# Editing a minibinder against an FdhE homolog

Our target is the protein FdhE homolog from Alphaproteobacteria.

Target sequence: MSRKGQAAGADPRQRGDFSTLPPAVHFDPVILPDLAQAYYARRAARLRQLGETSELAAYLGFAADITDVQDAASALVPAHEARALPIDPVAEAEGGLWLPLLDALVDGLRARVTETVRPHLDHVAEMSGEARRQAAAALAGGRFAEVPAEVAPFVWAAFSIWLRALAAGAILPSTGDDAAAEHAQCPVCGIAPVASVILTGARQGLRYLHCALCETDWHMVRAKCSNCGDAGKLEYLSFETAEASVRAECCGHCKGYLKVVSLDRDHAADVVADDLATLPLDAAVEEEGYRRTGFNPFALPG

Starting minibinder: MNLDNPVIRRRAEEFLALARVVEIRLKNKGEVFPEEYTPEKVEEIYRRSATFLIHILLPEEPAEEALEELLS

The two are predicted to dock like this:
């Protein structure tokens, strides 16, 4: 009974004709990032597109510049061994193998940032390797208040390149009880999600959560709160219409919320970009007493 | 903050929406600052966050005036 909600928007099933049914609905519990896809470049383009009609245009442009440089810097990921799952992001931050990616990010941003942002970038450039490792470890450990807001987005963006590369090379368990379990946190690296995404195409109508750090997607039944698993008190809030491509899934049981990005409503949407572009919705939902159960890489709790 | 300039007013409203989300998340997530942080240290962290947002959102405007409006 707990899994009925995954079909809420799906067509009724079988009509007795095998040619009209998906053969045995098949989904991967975990979709690892695919490094062959130019997702950073697409995200940056989406951020700028959203900026054309947004009052947050300057902030979306700032995020787009970082994302473009993430794309360029991703070519510099060092050779590495596969990690045992779950990957420990605090240990990876402390290990410092990602530090050249931060150097590349800073160098790539130097010509892009505005004069008012440049001193902040220069500060990051001057940080010692130990300070950089400690900042990333604090962020990965959920100690967001320990890292200044003018440091956090740069450190996280560079560190995320590393974790995405590690996740892409991960070896998933082939079977097990964990394949049926529903995780509130990323099963690859343990980090909270950015948002839910409702997929299209072969996985149309399935809900996945998107990791804020390693970019992994993992399945969760749509009928349940993404945080506590309760099915009885969900509400969906949005500005303007019920057909909006971005909504807030709010749970009356745990008082958590998470954005839901519906690719079947906007095929060009990007979970990070479209979440960031809808920060006014977060403000409205949090005024109603809900708390976000994830975070956006460009809007860390700070 | 001088809100007579309509460009500054519009940017201040966008900025307050972002700052409100940050403030609400700090309060609601249970991300309490370490107990050894004084109230002065907490305010310093908040001011730095707001200053950074101002530098991104209002690159041509005096940050001190915008910061005073945000924190009022």
């Amino acid at each position: 009974m707990s899994r009925k909600g995954q079909a809420a928007g799906a067509d009724p099933r079988q009509r007795g004709d095998f040619s009209t049914l998906p053969p045995a609905v098949h989904f991967d519990p975990v979709i690892l990032p695919d490094l062959a896809q130019a997702y950073y470049a697409r995200r940056a383009a989406r951020l700028r597109q959203l900026g054309e009609t947004s009052e947050l245009a300057a902030y979306l442009g700032f995020a787009a510049d970082i994302t473009d440089v993430q794309d360029a810097a991703s070519a510099l990921v060092p050779a590495h061994e596969a990690r045992a799952l779950p990957i420990d992001p605090v240990a990876e931050a402390e290990g410092g193998l990602w530090l050249p990616l931060l150097d590349a990010l800073v160098d790539g941003l130097r010509a892009r940032v505005t004069e008012t942002v440049r001193p902040h970038l220069d500060h990051v450039a001057e940080m010692s390797g130990e300070a950089r490792r400690q900042a990333a470890a604090a962020l990965a450990g959920g100690r967001f208040a320990e890292v200044p807001a003018e440091v956090a987005p740069f450190v996280w963006a560079a560190f995320s390149i590393w974790l995405r590369a590690l996740a892409a090379g991960a070896i998933l368990p082939s079977t097990g009880d964990d394949a049926a379990a529903e995780h509130a946190q990323c099963p690859v690296c343990g980090i909270a999600p950015v948002a839910s995404v409702i997929l299209t195409g072969a996985r149309q109508g399935l809900r996945y959560l998107h990791c804020a750090l390693c970019e992994t997607d993992w399945h969760m039944v749509r009928a349940k709160c993404s945080n506590c698993g309760d099915a009885g008190k969900l509400e969906y809030l949005s500005f303007e219409t019920a057909e909006a491509s971005v909504r807030a899934e709010c749970c009356g049981h745990c008082k958590g919320y998470l954005k839901v990005v519906s690719l079947d409503r906007d095929h060009a949407a990007d979970v990070v970009a479209d979440d960031l572009a809808t920060l006014p919705l977060d403000a409205a939902v949090e005024e109603e007493g809900y708390r976000r159960t994830g975070f956006n890489p460009f809007a860390l709790p700070g | 903050m001088n809100l007579d300039n309509p460009v500054i007013r519009r940017r201040a409203e966008e900025f307050l929406a972002l700052a409100r989300v940050v403030e609400i998340r700090l309060k609601n997530k249970g991300e309490v600052f370490p107990e050894e942080y004084t109230p002065e240290k907490v305010e310093e962290i908040y001011r730095r966050s707001a200053t950074f947002l101002i530098h991104i959102l209002l690159p041509e405007e005096p940050a001190e005036e915008a910061l005073e409006e945000l924190l009022s």

All structures and binding outcomes here are computed rather than measured, so experiments could tell a different story.

## S49N and L57F

We begin in the binder's second helix with S49N and L57F. S49 only grazes target A149, and L57 brushes target A58 and Y59.

Benchmarked against the starting design, this variant ranks higher for predicted binding and becomes the running best. N49 rests on target A149 and hydrogen-bonds to the backbones of target A149 and G302. F57 lies against target L56 and Y59, and binder P59 meets target A58. Either the hydrogen bonds or the larger nonpolar surface could be helping.

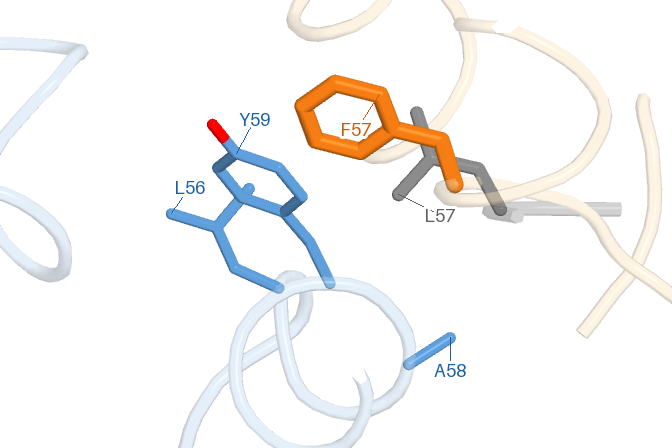
L57F is shown with the old side chain in gray, the new one in orange, and target L56, A58 and Y59 in blue. Only one of the repeated predictions is pictured each time, with dashes for its possible hydrogen bonds; the description keeps to bonds found in a majority of the models.

## F33I

Next comes F33I, in the loop between the binder's helices, where F33 leans on target A145.

If I had to sum up the prediction in a word, it'd be neutral, so F33 stays. The smaller isoleucine hardly reaches A145, but the binder shifts and its K29 engages target G302, perhaps offsetting the loss.

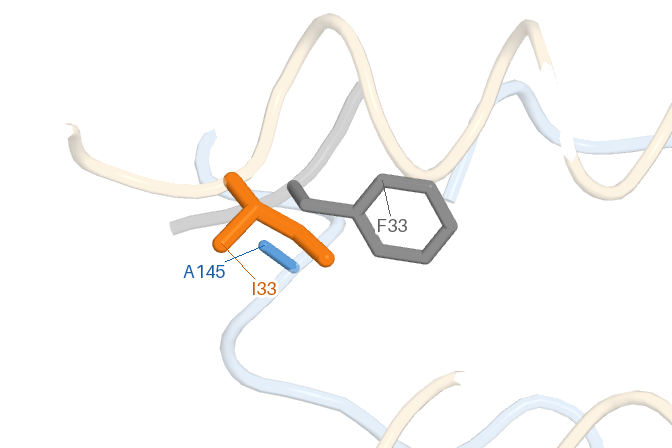
F33I appears beside target A145, with the old binder laid onto the new pose.

## E14K and P59K

Now take E14K in the first helix and P59K in the loop after the second. E14 currently has no consistent partner, while P59 touches target A58 and T114.

Together, these edits are predicted to weaken binding greatly, and both are dropped. There is no reliable bound arrangement to inspect. Added positive charge or the loss of proline's stiffness might be responsible.

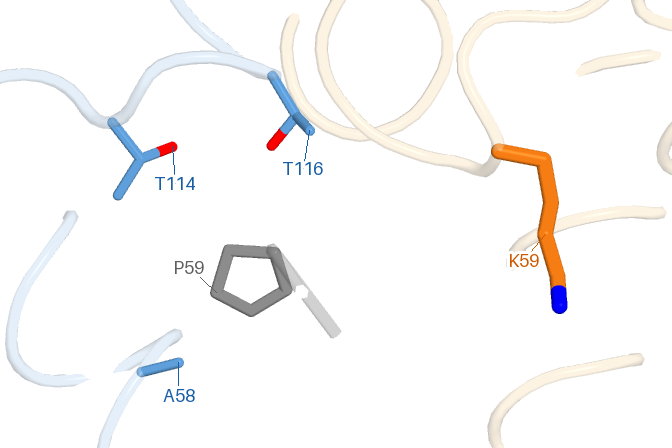
P59K is overlaid on the earlier pose, near target A58, T114 and T116.

## H55D

H55D changes a second-helix histidine that sits against target T116 and H120, hydrogen-bonding to both.

In this variant, modelled recognition of the target is poorer, so H55 remains. Aspartate keeps most of those contacts but loses the bond to T116's backbone, while the backbone of binder P59 gains a bond to T116. My inference is that a short, charged side chain suits this spot poorly.

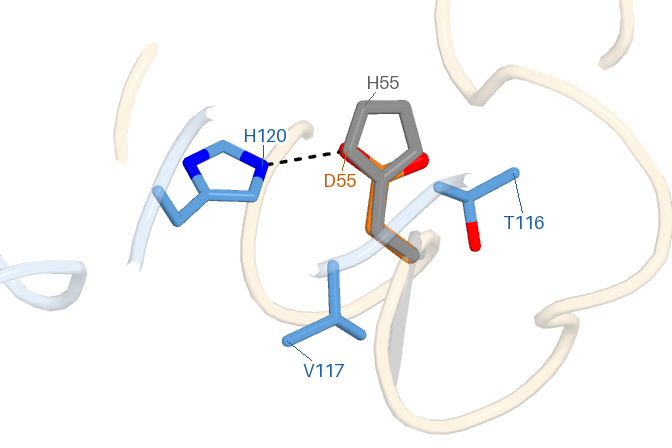
H55D is shown with target T116, V117 and H120.

## L18F and R48Y

L18F and R48Y put an aromatic ring on each helix. L18, on the first, has no settled contact; R48, on the second, lies against target P148.

Against the running best, the variant ranks far lower for predicted binding and is set aside. Its placement is too uncertain for contacts to explain why. Extra bulk could matter, as could losing a positive charge near target E150.

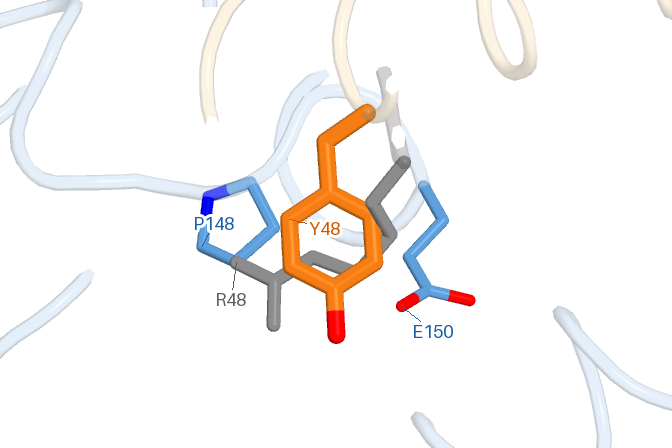
R48Y is overlaid on the earlier pose, beside target P148 and E150.

## V7I and I56M

Consider V7I and I56M. First-helix V7 makes no lasting contact, whereas second-helix I56 nestles against target Y59 and F62.

Summed up briefly, the prediction is much worse, and neither edit is kept. No dependable binding mode emerges. I suspect flexible methionine fits those aromatic rings less well than branched isoleucine, though V7I may contribute.

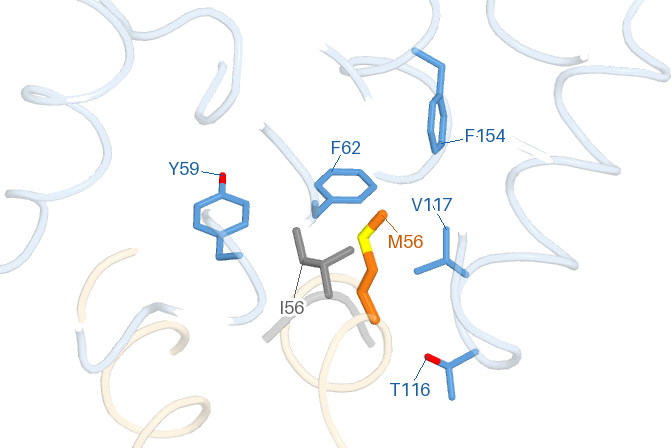
I56M is shown among target Y59, F62, T116, V117 and F154.

## V22S and R25E

V22S and R25E both fall in the first helix. V22 just brushes target P301, and R25 has no regular partner in the running best.

The pair is predicted to weaken binding, so we leave it behind. S22 grazes target G302, and E25 finds no stable contact. The binder shifts, separating its F33 from target A145 and its P59 from target T114. Glutamate may be unwelcome near acidic target D282 and E286, which R25 pairs with in the starting design, but we can't separate the edits.

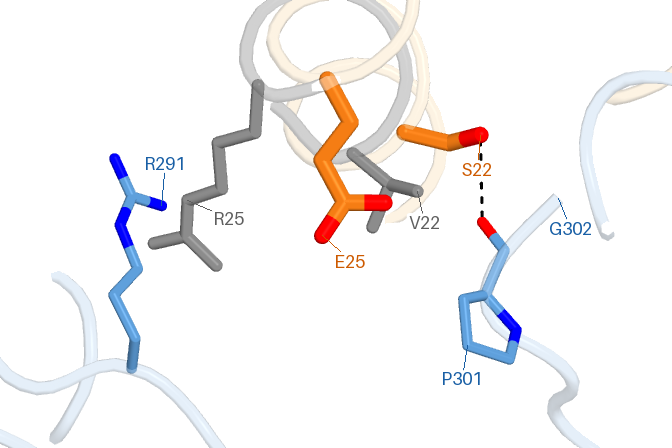
R25E and V22S appear with target R291, P301 and G302.

## N49S and H55Q

Back in the second helix, we have N49S and H55Q. N49 bonds to the target backbone at A149 and G302, and H55 bonds to target T116 and H120.

Here, predicted recognition is better, and both edits enter the running best. S49 gives up those backbone bonds, so they appear dispensable. Q55 holds target T116 through its own backbone and still bonds to H120. As the pose shifts, binder L53 gains target Y59 and binder P59 leaves target A58.

Notice that glutamine, like aspartate, lacks the bond to T116's backbone. Its longer reach and neutrality may be what distinguish it.

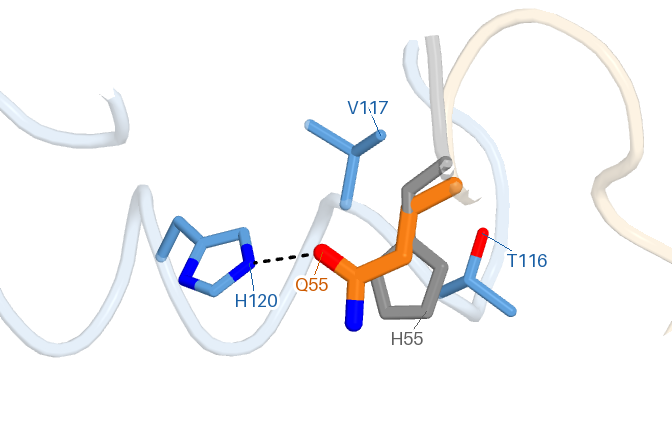
H55Q is shown with target T116, V117 and H120.

## Q55H

Q55H changes that position alone, replacing the glutamine that contacts target T116 and H120.

Benchmarked against the running best, this variant ranks lower for predicted binding, so Q55 stays. Histidine bonds to H120 and to T116's backbone, but its own backbone no longer bonds to T116. This isolates a preference for glutamine, plausibly because a flexible amide fits more easily than a ring.

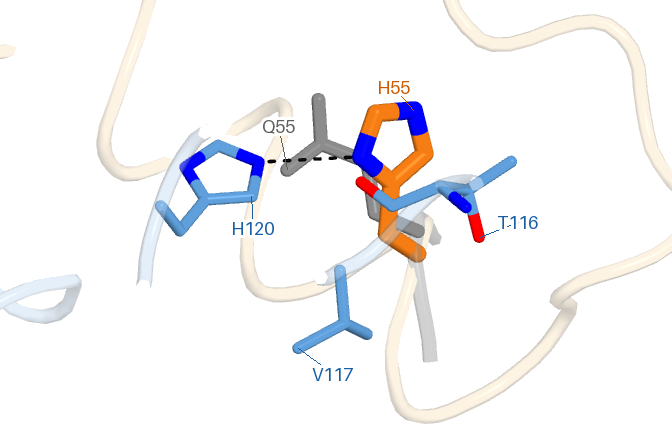
Q55H appears beside target T116, V117 and H120.

## F33Y

F33Y adds a hydroxyl to the loop phenylalanine that rests on target A145.

If I had to sum up this prediction, it'd be far better, and Y33 is carried forward. Yet tyrosine has no persistent target contact. The binder repositions: its E14 meets target E55, its L18 meets target Y59, and its R20 forms a salt bridge with target E287, while its F52 loses target P153. The benefit seems indirect, and the contacts don't reveal how the hydroxyl produces it.

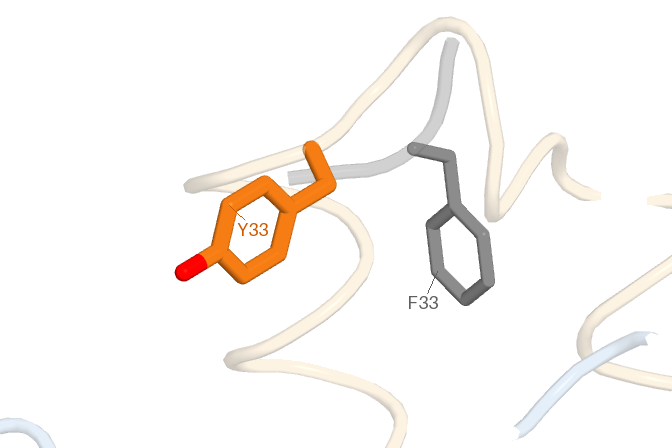
F33Y is shown with the old binder laid onto the new pose and no target residue close enough to draw.

## V32A and F57L

V32A and F57L each trim a side chain. V32, ending the first helix, touches target R291; second-helix F57 covers target L56, A58 and Y59.

These edits are computed to strengthen binding, and both join the running best. A32 scarcely reaches R291, while L57 retains A58 and Y59. Binder R11 and E14 gain target A58 as binder I56 loses it, and E14 also reaches target L56. Less bulk may let the first helix settle closer, though neither edit earns the credit alone.

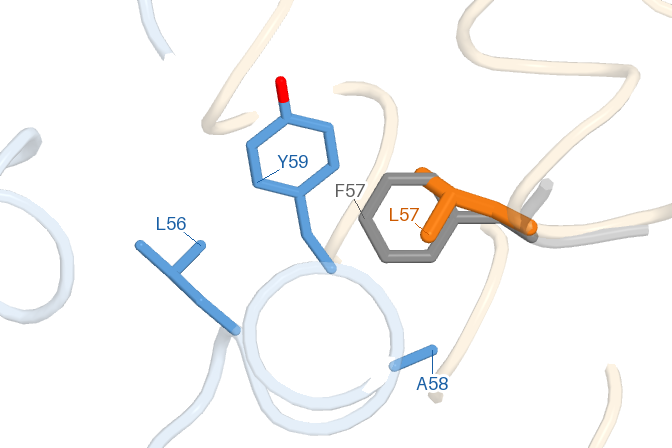
F57L is shown with target L56, A58 and Y59.

## A17Y and K29E

A17Y and K29E alter light contacts on the first helix: A17 with target L56, and K29 with target F144, P301 and G302.

In this variant, predicted recognition is poorer, and the running best stands. Y17 reaches target E55, and E29 only skims P301. Binder R25 trades its hydrogen bond with target Y257 for one to the backbone of target A299. The bulky ring or the charge reversal could be unsettling the helix's fit.

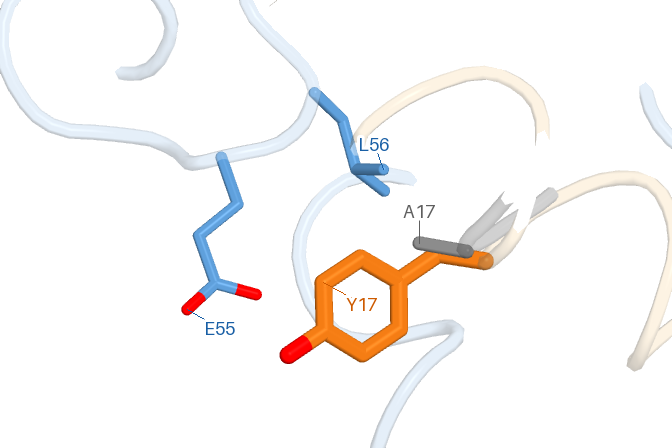
A17Y appears beside target E55 and L56.

## Y37N and I56L

Now we pair Y37N with I56L. Y37, in the connecting loop, touches target A145, and second-helix I56 sits against target Y59 and F62.

Compared with the running best, the variant ranks far lower for predicted binding and is discarded. It can't be placed on the target with confidence. Both replacements of I56 accompany large losses, suggesting its shape matters, but neither is tested alone.

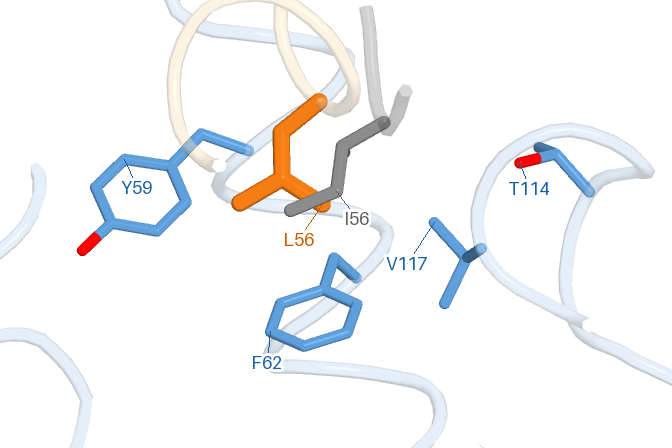
I56L is shown among target Y59, F62, T114 and V117.

## L18F and P59A

Take L18F together with P59A. First-helix L18 now contacts target L56 and Y59, and loop residue P59 contacts target T114.

In short, the prediction is much worse, so neither edit stays. F18 keeps Y59 but exchanges L56 for target L279, and A59 still touches T114. Binder E14, V21 and R25 even gain contacts, so added contacts needn't mean improvement. Phenylalanine may fit poorly, consistent with both L18F variants, or alanine may loosen the loop.

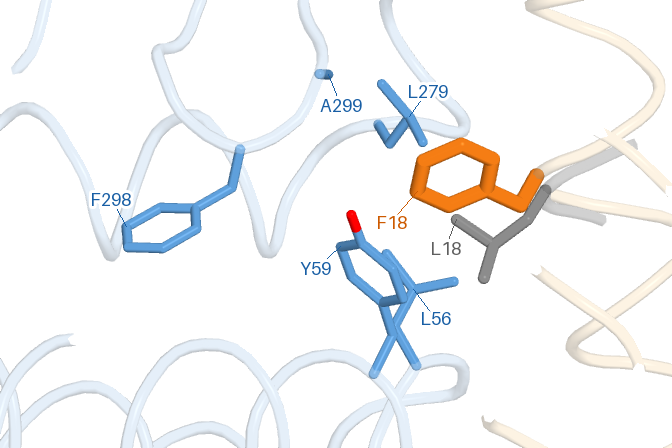
L18F appears with target L56, Y59, L279, F298 and A299.

## What this target wants from a binder

The overall best design emerges from the V32A and F57L variant, with far better predicted binding than the start and a confidently modelled interface. Its net edits are V32A, F33Y and H55Q.

Final sequence: MNLDNPVIRRRAEEFLALARVVEIRLKNKGEAYPEEYTPEKVEEIYRRSATFLIQILLPEEPAEEALEELLS

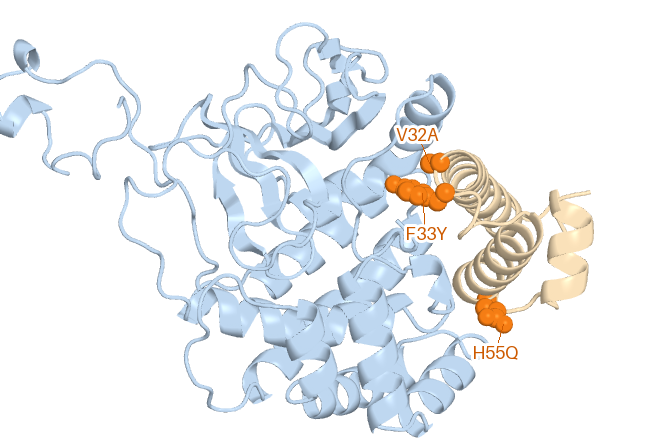
The final complex shows the target in pale blue, the binder in pale orange, and side chains that differ from the start as orange spheres.

The predictions favor a nonpolar core. Binder F52, never edited here, sits among target F62, V117, P153 and F154, while binder L18, L53, I56 and L57 gather around target Y59. Polar contacts flank this core: binder E14 bonds to the target backbone at A58 and Y59, binder R25 pairs with target D282 and E286, and binder R48 pairs with target E150.

The clearest preferences, from single edits, are glutamine over histidine or aspartate at binder position 55, and tyrosine at 33, which seems to act indirectly. More tentatively, because the evidence comes from paired edits, the predictions favor keeping the binder's I56 and P59, and avoiding phenylalanine at its position 18 or charge reversals at 14, 25 and 29.